A lysine on a loop, just past the end of a helix, marks the edge of a mostly helical site on the target, a HigA family addiction module antidote protein from Betaproteobacteria. The binder is a nanobody of 120 residues. Every structure and outcome here comes from computation, and none from a measurement of binding.

Target sequence: MRHPGTILREDVLPALDISPAEFAVRMGVSPQSVTDLLLEKCALSPEMALHIAAFLKTSPESWLNMQADMDRWSAT

Starting nanobody: EVQLVESGGGLVQAGGSLRLSCAASGFTFSNDDMYWYRQAPGKEREWVAAILDNGITVYADSVKGRFTISRDNSKNTVYLQMNSLKPEDTAVYYCNVIIVRGKRSLREYWGQGTQVTVSS

The predicted pose of the binder on its target:
Amino acid sequence: MRHPGTILREDVLPALDISPAEFAVRMGVSPQSVTDLLLEKCALSPEMALHIAAFLKTSPESWLNMQADMDRWSAT
Amino acid sequence: EVQLVESGGGLVQAGGSLRLSCAASGFTFSNDDMYWYRQAPGKEREWVAAILDNGITVYADSVKGRFTISRDNSKNTVYLQMNSLKPEDTAVYYCNVIIVRGKRSLREYWGQGTQVTVSS
């Protein structure tokens, strides 16, 4: 099971061929918010999930479900 | 070995200016975004500015119009020009880079920090 930040860092950003800072700029969020998530320093917040989903044209629910699964895993 | 060394901090009166420098080594400087952060006593570290490898600059709202980030790829150096300084700008300022090493690792590097003190 992979942290949502890991999925973004390993799969999404390489496929888009953009840097973390460019990703933040395109989503209209701070670069710190993005880099903290990519480094797995924080959980994926609902607000950030909305920004990511809007940019990638995916459902915010899928991103939030991945984080919920990760939280359940870490609690065991 | 990646190294970041900040300099240029000091004591300055409110309304004054300082220029910070961050000398970088141990990586291909021109391929990476560079960041400035700051941390005031008793507060969390906060992002100040970024300059992308393509030259695009981004600023935190609290510093827009007063601070300018720039880079000189020939000197492997990033700069932060700080104008119209306020006591609220008092903090240790850190240079930061995030480098991809291989397909699955992303490494964060920080300098030692340089103190900026703005007196009223």
């Amino acid at each position: 099971m992979r942290h949502p930040g890991t999925i973004l860092r390993e799969d999404v950003l390489p496929a888009l061929d953009i840097s973390p800072a460019e990703f933040a700029v395109r989503m209209g969020v701070s670069p710190q918010s993005v880099t903290d998530l990519l480094l797995e320093k924080c959980a994926l917040s609902p607000e950030m999930a909305l920004h990511i989903a809007a940019f990638l044209k995916t459902s915010p629910e899928s991103w939030l479900n991945m984080q919920a699964d990760m939280d359940r895993w870490s609690a065991t | 070995e990646v190294q970041l060394v900040e300099s240029g901090g000091g004591l300055v009166q409110a309304g004054g200016s300082l220029r910070l420098s961050c000398a970088a080594s141990g990586f291909t400087f021109s391929n990476d975004d560079m960041y400035w952060y700051r941390q005031a006593p008793g507060k969390e570290r906060e992002w100040v500015a970024a300059i992308l490898d393509n030259g695009i600059t981004v600023y935190a709202d609290s510093v827009k119009g007063r601070f300018t980030i720039s880079r000189d790829n020939s000197k492997n150096t990033v700069y932060l020009q700080m104008n119209s300084l306020k006591p609220e700008d008092t903090a240790v300022y850190y240079c930061n880079v995030i480098i991809v090493r291989g397909k699955r690792s992303l490494r964060e590097y920080w300098g030692q920090g340089t103190q900026v003190t703005v007196s009223s």

Numbering runs sequentially along each chain and follows no antibody scheme. In the starting model, the nanobody's CDR1 and CDR2 loops meet the target around Ser19, Ala21 and Glu22. Its framework residues Tyr37 and Trp47 lie by the target's Pro31 and Gln32, and CDR3 reaches the target's Arg9, Leu39 and that lysine, Lys41. Each design makes replacements in the template, meaning the best nanobody so far.

Q: Suppose we introduce Asn31 to Ser in CDR1. What happens to predicted binding?

A: It stays about where it is. Neither side chain keeps a steady contact with the target, so exchanging one small polar group for another appears to matter little. The template keeps Asn31.

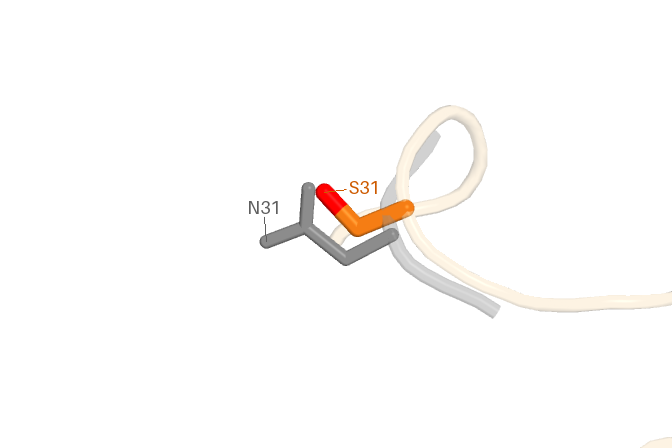
Asn31 to Ser, with the old side chain gray and the new one orange; target residues, blue in the close-ups, are too distant to appear here. Dashes in these pictures mark polar contacts in a single prediction; a bond that most other predictions lack is treated as absent in the text.

Q: True or false: a design with Asp33 to Glu in CDR1 is predicted to bind about as well as the template?

A: False; it is predicted to bind worse. Asp33 hydrogen bonds to the target's Ser19 and rests against its Ala21, whereas the Glu design cannot be placed reliably on the target. The charge is unchanged, so the extra methylene may carry the carboxylate beyond the spot where that bond forms.

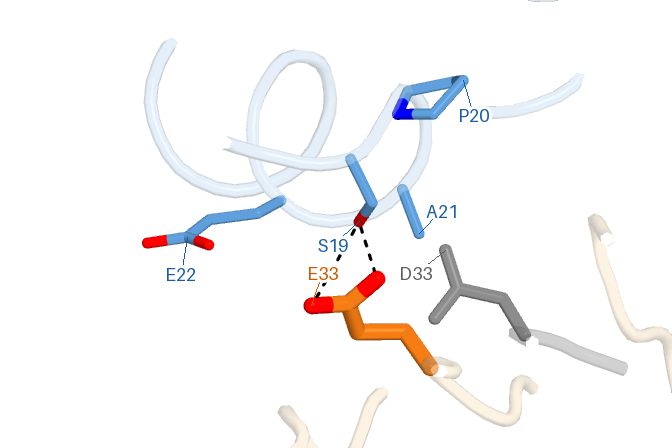
Asp33 to Glu, beside the target's Ser19, Pro20, Ala21 and Glu22.

Q: If the template acquires Asp33 to Tyr along with Ile98 to Leu in CDR3, which way does modelled binding move?

A: Downward, most likely. In the template, Asp33 bonds to the target's Ser19 and Ile98 lies against the target's Thr35. The new design has no dependable pose. A bulky ring may fit poorly where a short acid sits, but the altered branching at position 98 could also contribute.

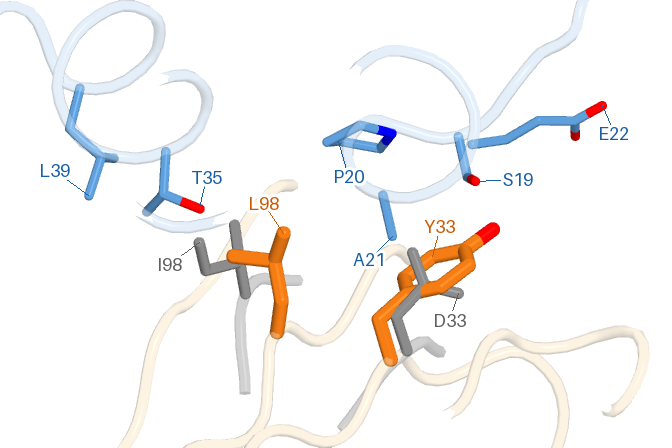
Asp33 to Tyr and Ile98 to Leu, with the target's Ser19, Ala21, Thr35 and Leu39.

Q: With Asp33 to Asn and, in CDR3, Lys103 to Ile, does predicted binding suffer?

A: Yes, it suffers, and the model settles on no clear arrangement. Asn has the size of Asp but lacks its charge, which may weaken the bond to the target's Ser19. Lys103 only grazes the target's Glu10, making position 33 the likelier cause, though this pair cannot establish that.

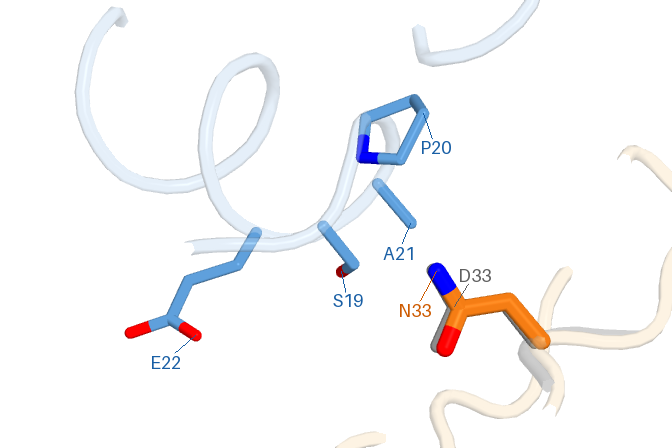
Asp33 to Asn, laid onto the template's pose near the target's Ser19, Pro20, Ala21 and Glu22.

Q: Say we introduce Lys103 to Arg alone. What is binding expected to do?

A: It is expected to stay roughly level. Where Lys brushes the target's Glu10, Arg hydrogen bonds to that residue's backbone and forms a salt bridge with the target's Asp11. Such polar contacts may only repay the cost of shedding water and fixing a flexible side chain. The template keeps Lys103.

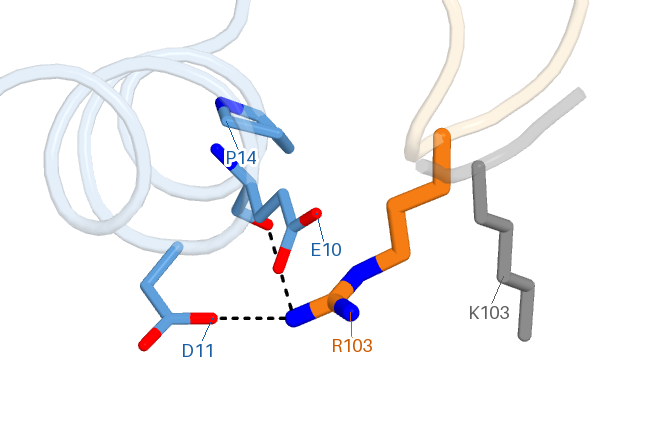
Lys103 to Arg, with the target's Glu10, Asp11 and Pro14.

Q: Here is a claim: Leu52 to Ser in CDR2 leaves predicted binding about the same. True or false?

A: False; the design is predicted to bind better, and Ser52 enters the template. Leu presses against the target's Ala21 and Glu22, while Ser only skims Ser19 and Ala21. Elsewhere, the binder's Ile56 gains contact with the target's Glu22, and its Ile98 with the target's Leu39. The binder's Trp47 loses a backbone hydrogen bond to the target's Gln32, and its Arg104 lets go of the target's Arg9 and Glu10. A small neutral side chain may allow the whole nanobody to settle more comfortably.

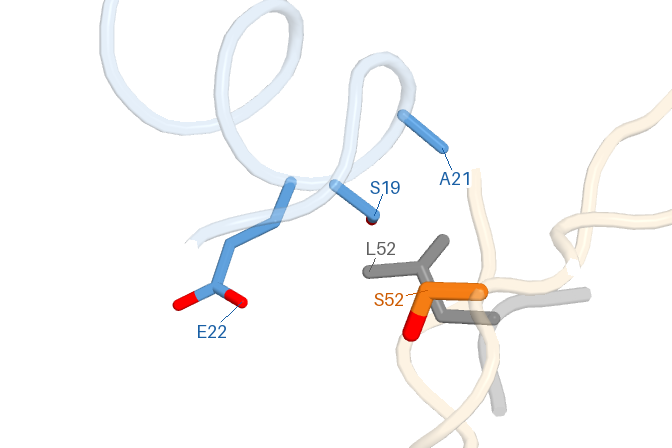
Leu52 to Ser, beside the target's Ser19, Ala21 and Glu22.

Q: Imagine the template acquiring Val58 to Ile in CDR2, with Leu106 to Tyr and Glu108 to His in CDR3. Where does computed binding go?

A: Steeply downward, with no trustworthy pose. In the template, Val58 touches the target's Val25 and Pro31, Leu106 nestles against the target's Arg9, Leu38 and Leu39, and Glu108 forms a salt bridge with the target's Lys41. Enlarging two fitted side chains while removing that charge could do harm in several ways, which this design does not separate.

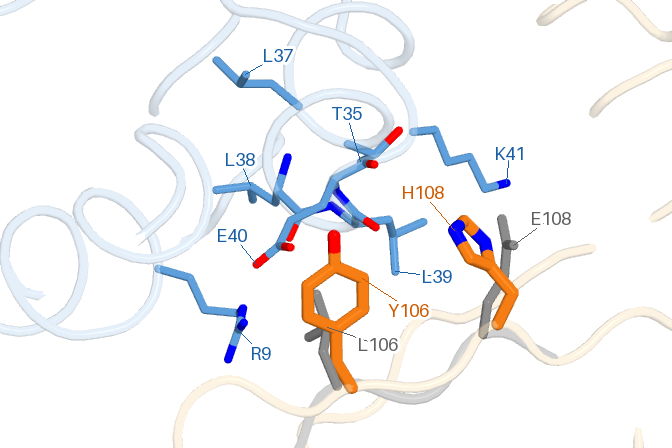
Leu106 to Tyr and Glu108 to His, laid onto the template's pose with the target's Arg9, Leu38, Leu39 and Lys41.

Q: Does modelled binding suffer with Asp33 to Glu, Asp53 to Glu in CDR2 and Ser105 to Val in CDR3?

A: Yes, it weakens, and the nanobody's placement becomes uncertain. The template's Asp33 now hydrogen bonds to both Ser19 and the Ala21 backbone of the target. Asp53 scarcely reaches that serine, and Ser105 has no lasting contact. Since Asp33 to Glu is unfavorable by itself in the starting nanobody, it may be enough to explain this loss.

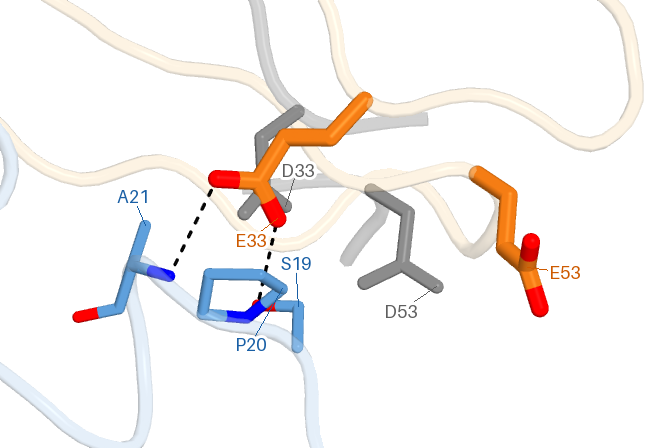
Asp33 to Glu and Asp53 to Glu, near the target's Ser19, Pro20 and Ala21.

Q: Suppose we introduce Ser52 to Asp, Ile56 to Asn and Val58 to Gly, all in CDR2. What happens to predicted binding?

A: It falls sharply, and no reliable complex emerges. The template's Ile56 and Val58 together cover the target's Glu22, Val25 and Pro31, and Asn and Gly offer much less nonpolar surface. Asp52 also brings an acid near the target's Glu22. Either effect could matter.

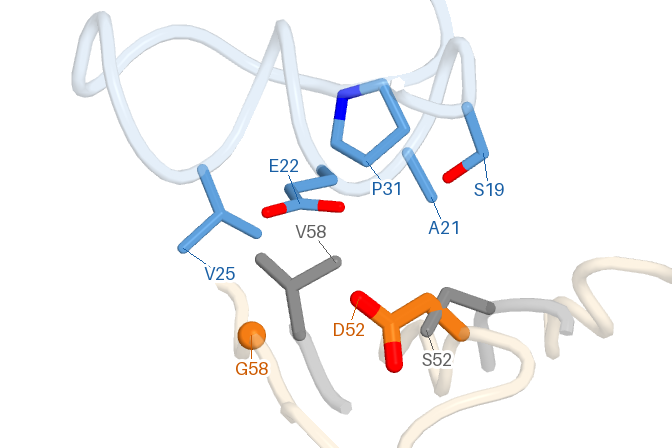
Ser52 to Asp and Val58 to Gly, with the target's Ser19, Ala21, Glu22, Val25 and Pro31.

Q: True or false: with Val100 to Ile and Arg107 to Gly in CDR3, expected binding roughly matches the template's?

A: False; it is expected to be better, and both replacements are carried forward. Val100 has no steady partner, but the longer Ile reaches the target's Arg9, while the binder's Leu106 loses touch with the target's Leu38. Position 107 makes no steady contact before or after. The gain could reflect the new packing, a loop freed by glycine, or both.

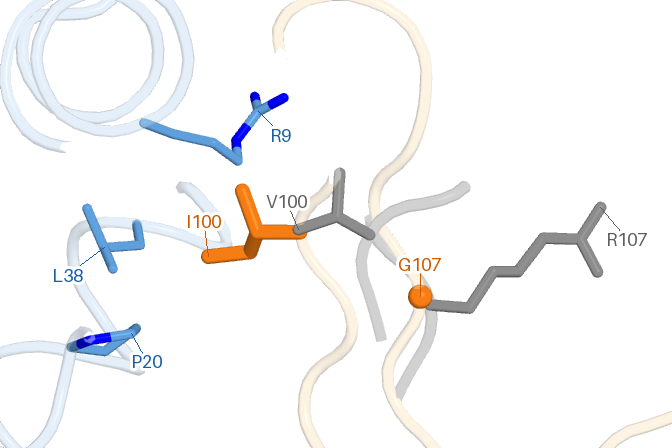
Val100 to Ile and Arg107 to Gly, with the target's Arg9, Pro20 and Leu38.

Q: If the template takes on Tyr35 to Trp in CDR1, plus Leu106 to Tyr and Glu108 to Thr, which way does predicted binding move?

A: A long way down, leaving no credible pose. Tyr35 lies against the target's Pro31 and Thr35, and Leu106 against the target's Arg9 and Leu39, so larger rings may crowd both places. Thr also cannot replace the salt bridge from Glu108 to the target's Lys41.

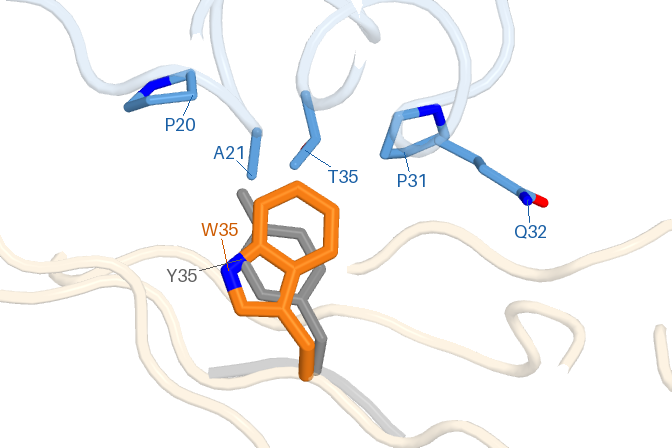
Tyr35 to Trp, among the target's Pro20, Ala21, Pro31, Gln32 and Thr35.

Q: If Ser52 to Asp is made alone, does computed binding suffer?

A: Yes, severely. Ser52 makes only glancing contact with the target's Ser19 and Ala21, yet with Asp the model finds no convincing fit. A plausible reason is that a carboxylate here is hard to accommodate near the target's Glu22 and the binder's own Asp33. This replacement could also account for the earlier loss with three CDR2 replacements.

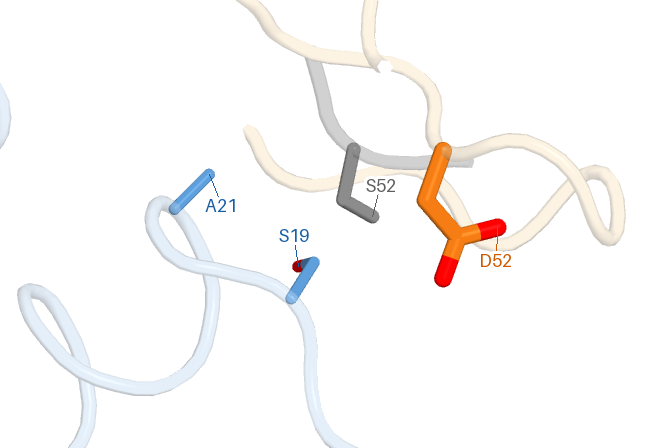
Ser52 to Asp, beside the target's Ser19 and Ala21.

Q: Say we introduce Asp53 to Thr next door. What happens to modelled binding?

A: It increases, and Thr53 joins the template. Asp53 just brushes the target's Ser19, and Thr has no steady contact, so the contacts do not explain the gain. Removing a negative charge from an acidic neighborhood is one possibility.

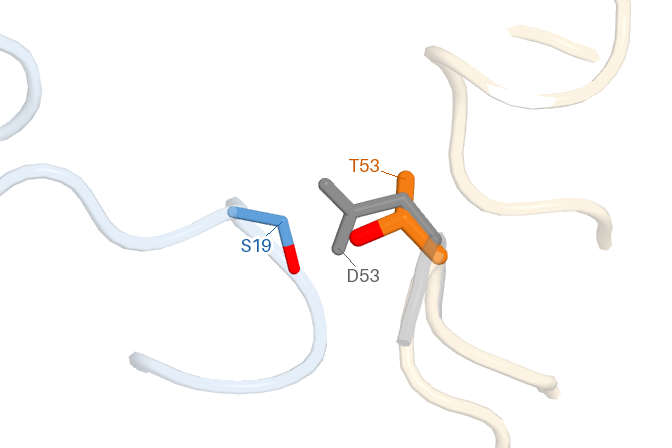
Asp53 to Thr, with the target's Ser19.

Q: Consider this claim: a design with Ile56 to Glu, Ile100 to Ala and Lys103 to Ser is predicted to bind much like the template. True or false?

A: False; it is predicted to bind far worse. Where Ile56 rests on the target's Glu22, the new Glu puts two negative charges close together. Ala100 and Ser103 also give up contacts with the target's Arg9 and Glu10, respectively. Repulsion and lost packing probably both count.

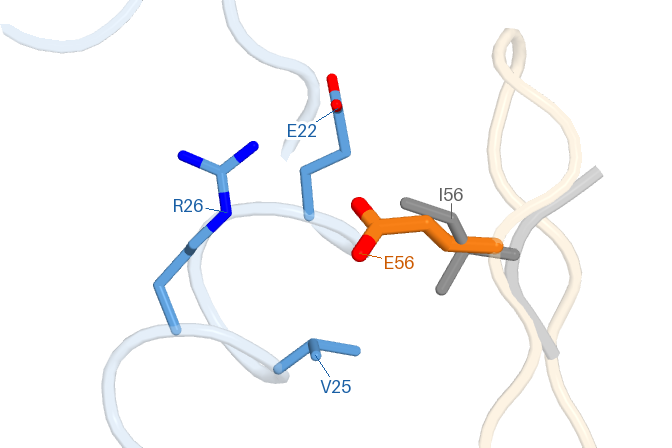
Ile56 to Glu, with the target's Glu22, Val25 and Arg26.

Q: Imagine the template acquiring Asp32 to Glu in CDR1, Val58 to Asn and Ile98 to Val. In which direction does predicted binding move?

A: Upward, most likely, and all three pass into the template. Position 32 has no steady contact either way. Asn58 keeps the target's Val25 but leaves its Pro31, and Val98 holds the target's Thr35 and Leu39 just as Ile does. Farther off, the binder's Tyr35 gains the target's Ala21 and its Ile100 gains the target's Pro20 and Leu38, while its Trp47 releases the target's Ser30 and Gln32. The interface seems to shift toward more nonpolar packing, though no single replacement can take the credit.

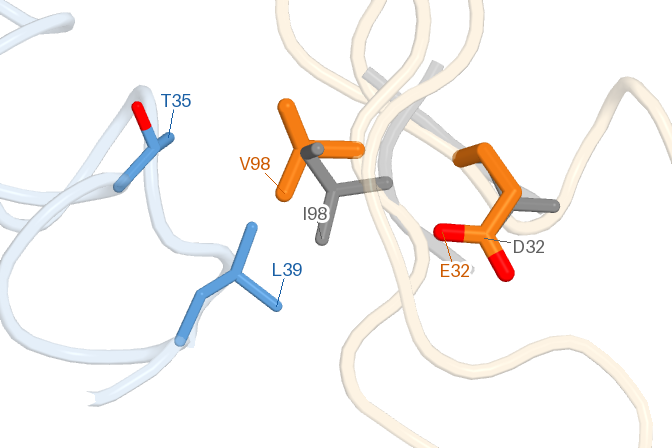
Ile98 to Val and Asp32 to Glu, with the target's Thr35 and Leu39.

Q: With Tyr35 to Arg, Val98 to Ile and Glu108 to Gln, is binding expected to suffer?

A: Yes, the predicted loss is large, and the pose is unresolved. Tyr35 covers the target's Ala21 and Pro31, a nonpolar surface that probably suits Arg poorly. Gln108 would ease a like-charge approach to the target's Asp36 but forfeit the salt bridge to its Lys41. Ile98 restores bulk by the target's Thr35 and Leu39 that earlier templates tolerate, so it seems the least likely cause.

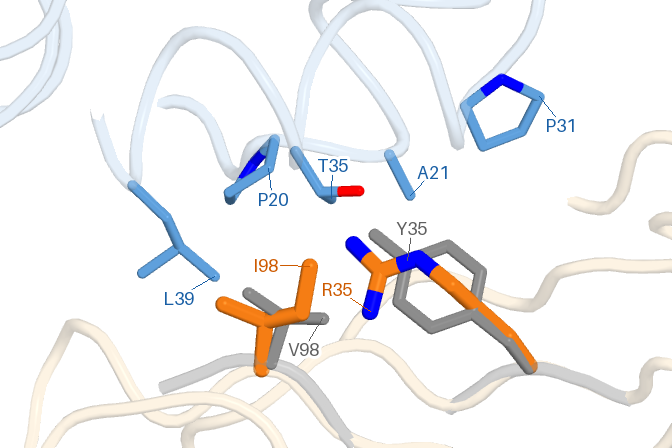
Tyr35 to Arg and Val98 to Ile, laid onto the template's pose with the target's Ala21, Pro31, Thr35 and Leu39.

The best design overall carries Asp32 to Glu, Leu52 to Ser, Asp53 to Thr, Val58 to Asn, Ile98 to Val, Val100 to Ile and Arg107 to Gly. It is predicted to bind far better than the starting nanobody, with moderate confidence in the modelled interface.

Final nanobody: EVQLVESGGGLVQAGGSLRLSCAASGFTFSNEDMYWYRQAPGKEREWVAAISTNGITNYADSVKGRFTISRDNSKNTVYLQMNSLKPEDTAVYYCNVVIIRGKRSLGEYWGQGTQVTVSS

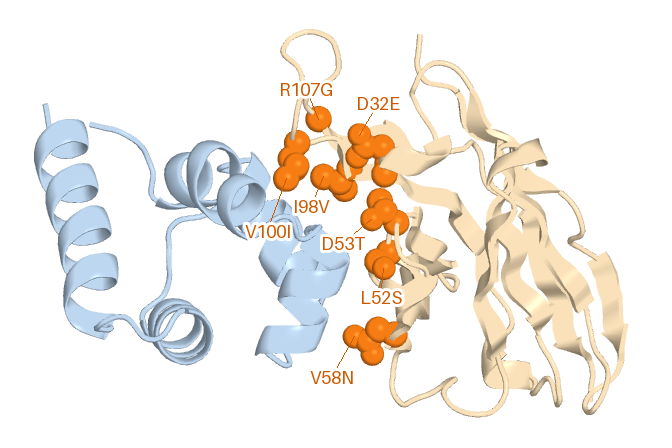
The whole final complex, with the target pale blue, the binder pale orange and the side chains that differ from the start as orange spheres.

Against this target, the predictions favor two acidic anchors with mostly nonpolar packing between them. The binder's Asp33 bonds to the target's Ser19 and Ala21 backbone, and even Glu is a poorer substitute. The binder's Glu108 pairs with the target's Lys41. Every design that replaces Glu108, Tyr35 or Leu106 fares far worse, although none of these is changed alone.

For packing, the favored design keeps the aromatic Tyr35, Tyr37 and Trp47 over the target's Ala21, Pro31 and Gln32. It sets Ile56 against the target's Glu22, and the aliphatic Val98, Ile100 and Leu106 across the target's Arg9, Pro20, Thr35, Leu38 and Leu39. In CDR2, the predictions favor a small neutral residue at 52 and an uncharged one at 53, and they accept Asn at 58. They argue against an acid at 52, probably against one at 56, and more tentatively against larger rings at 35 and 106.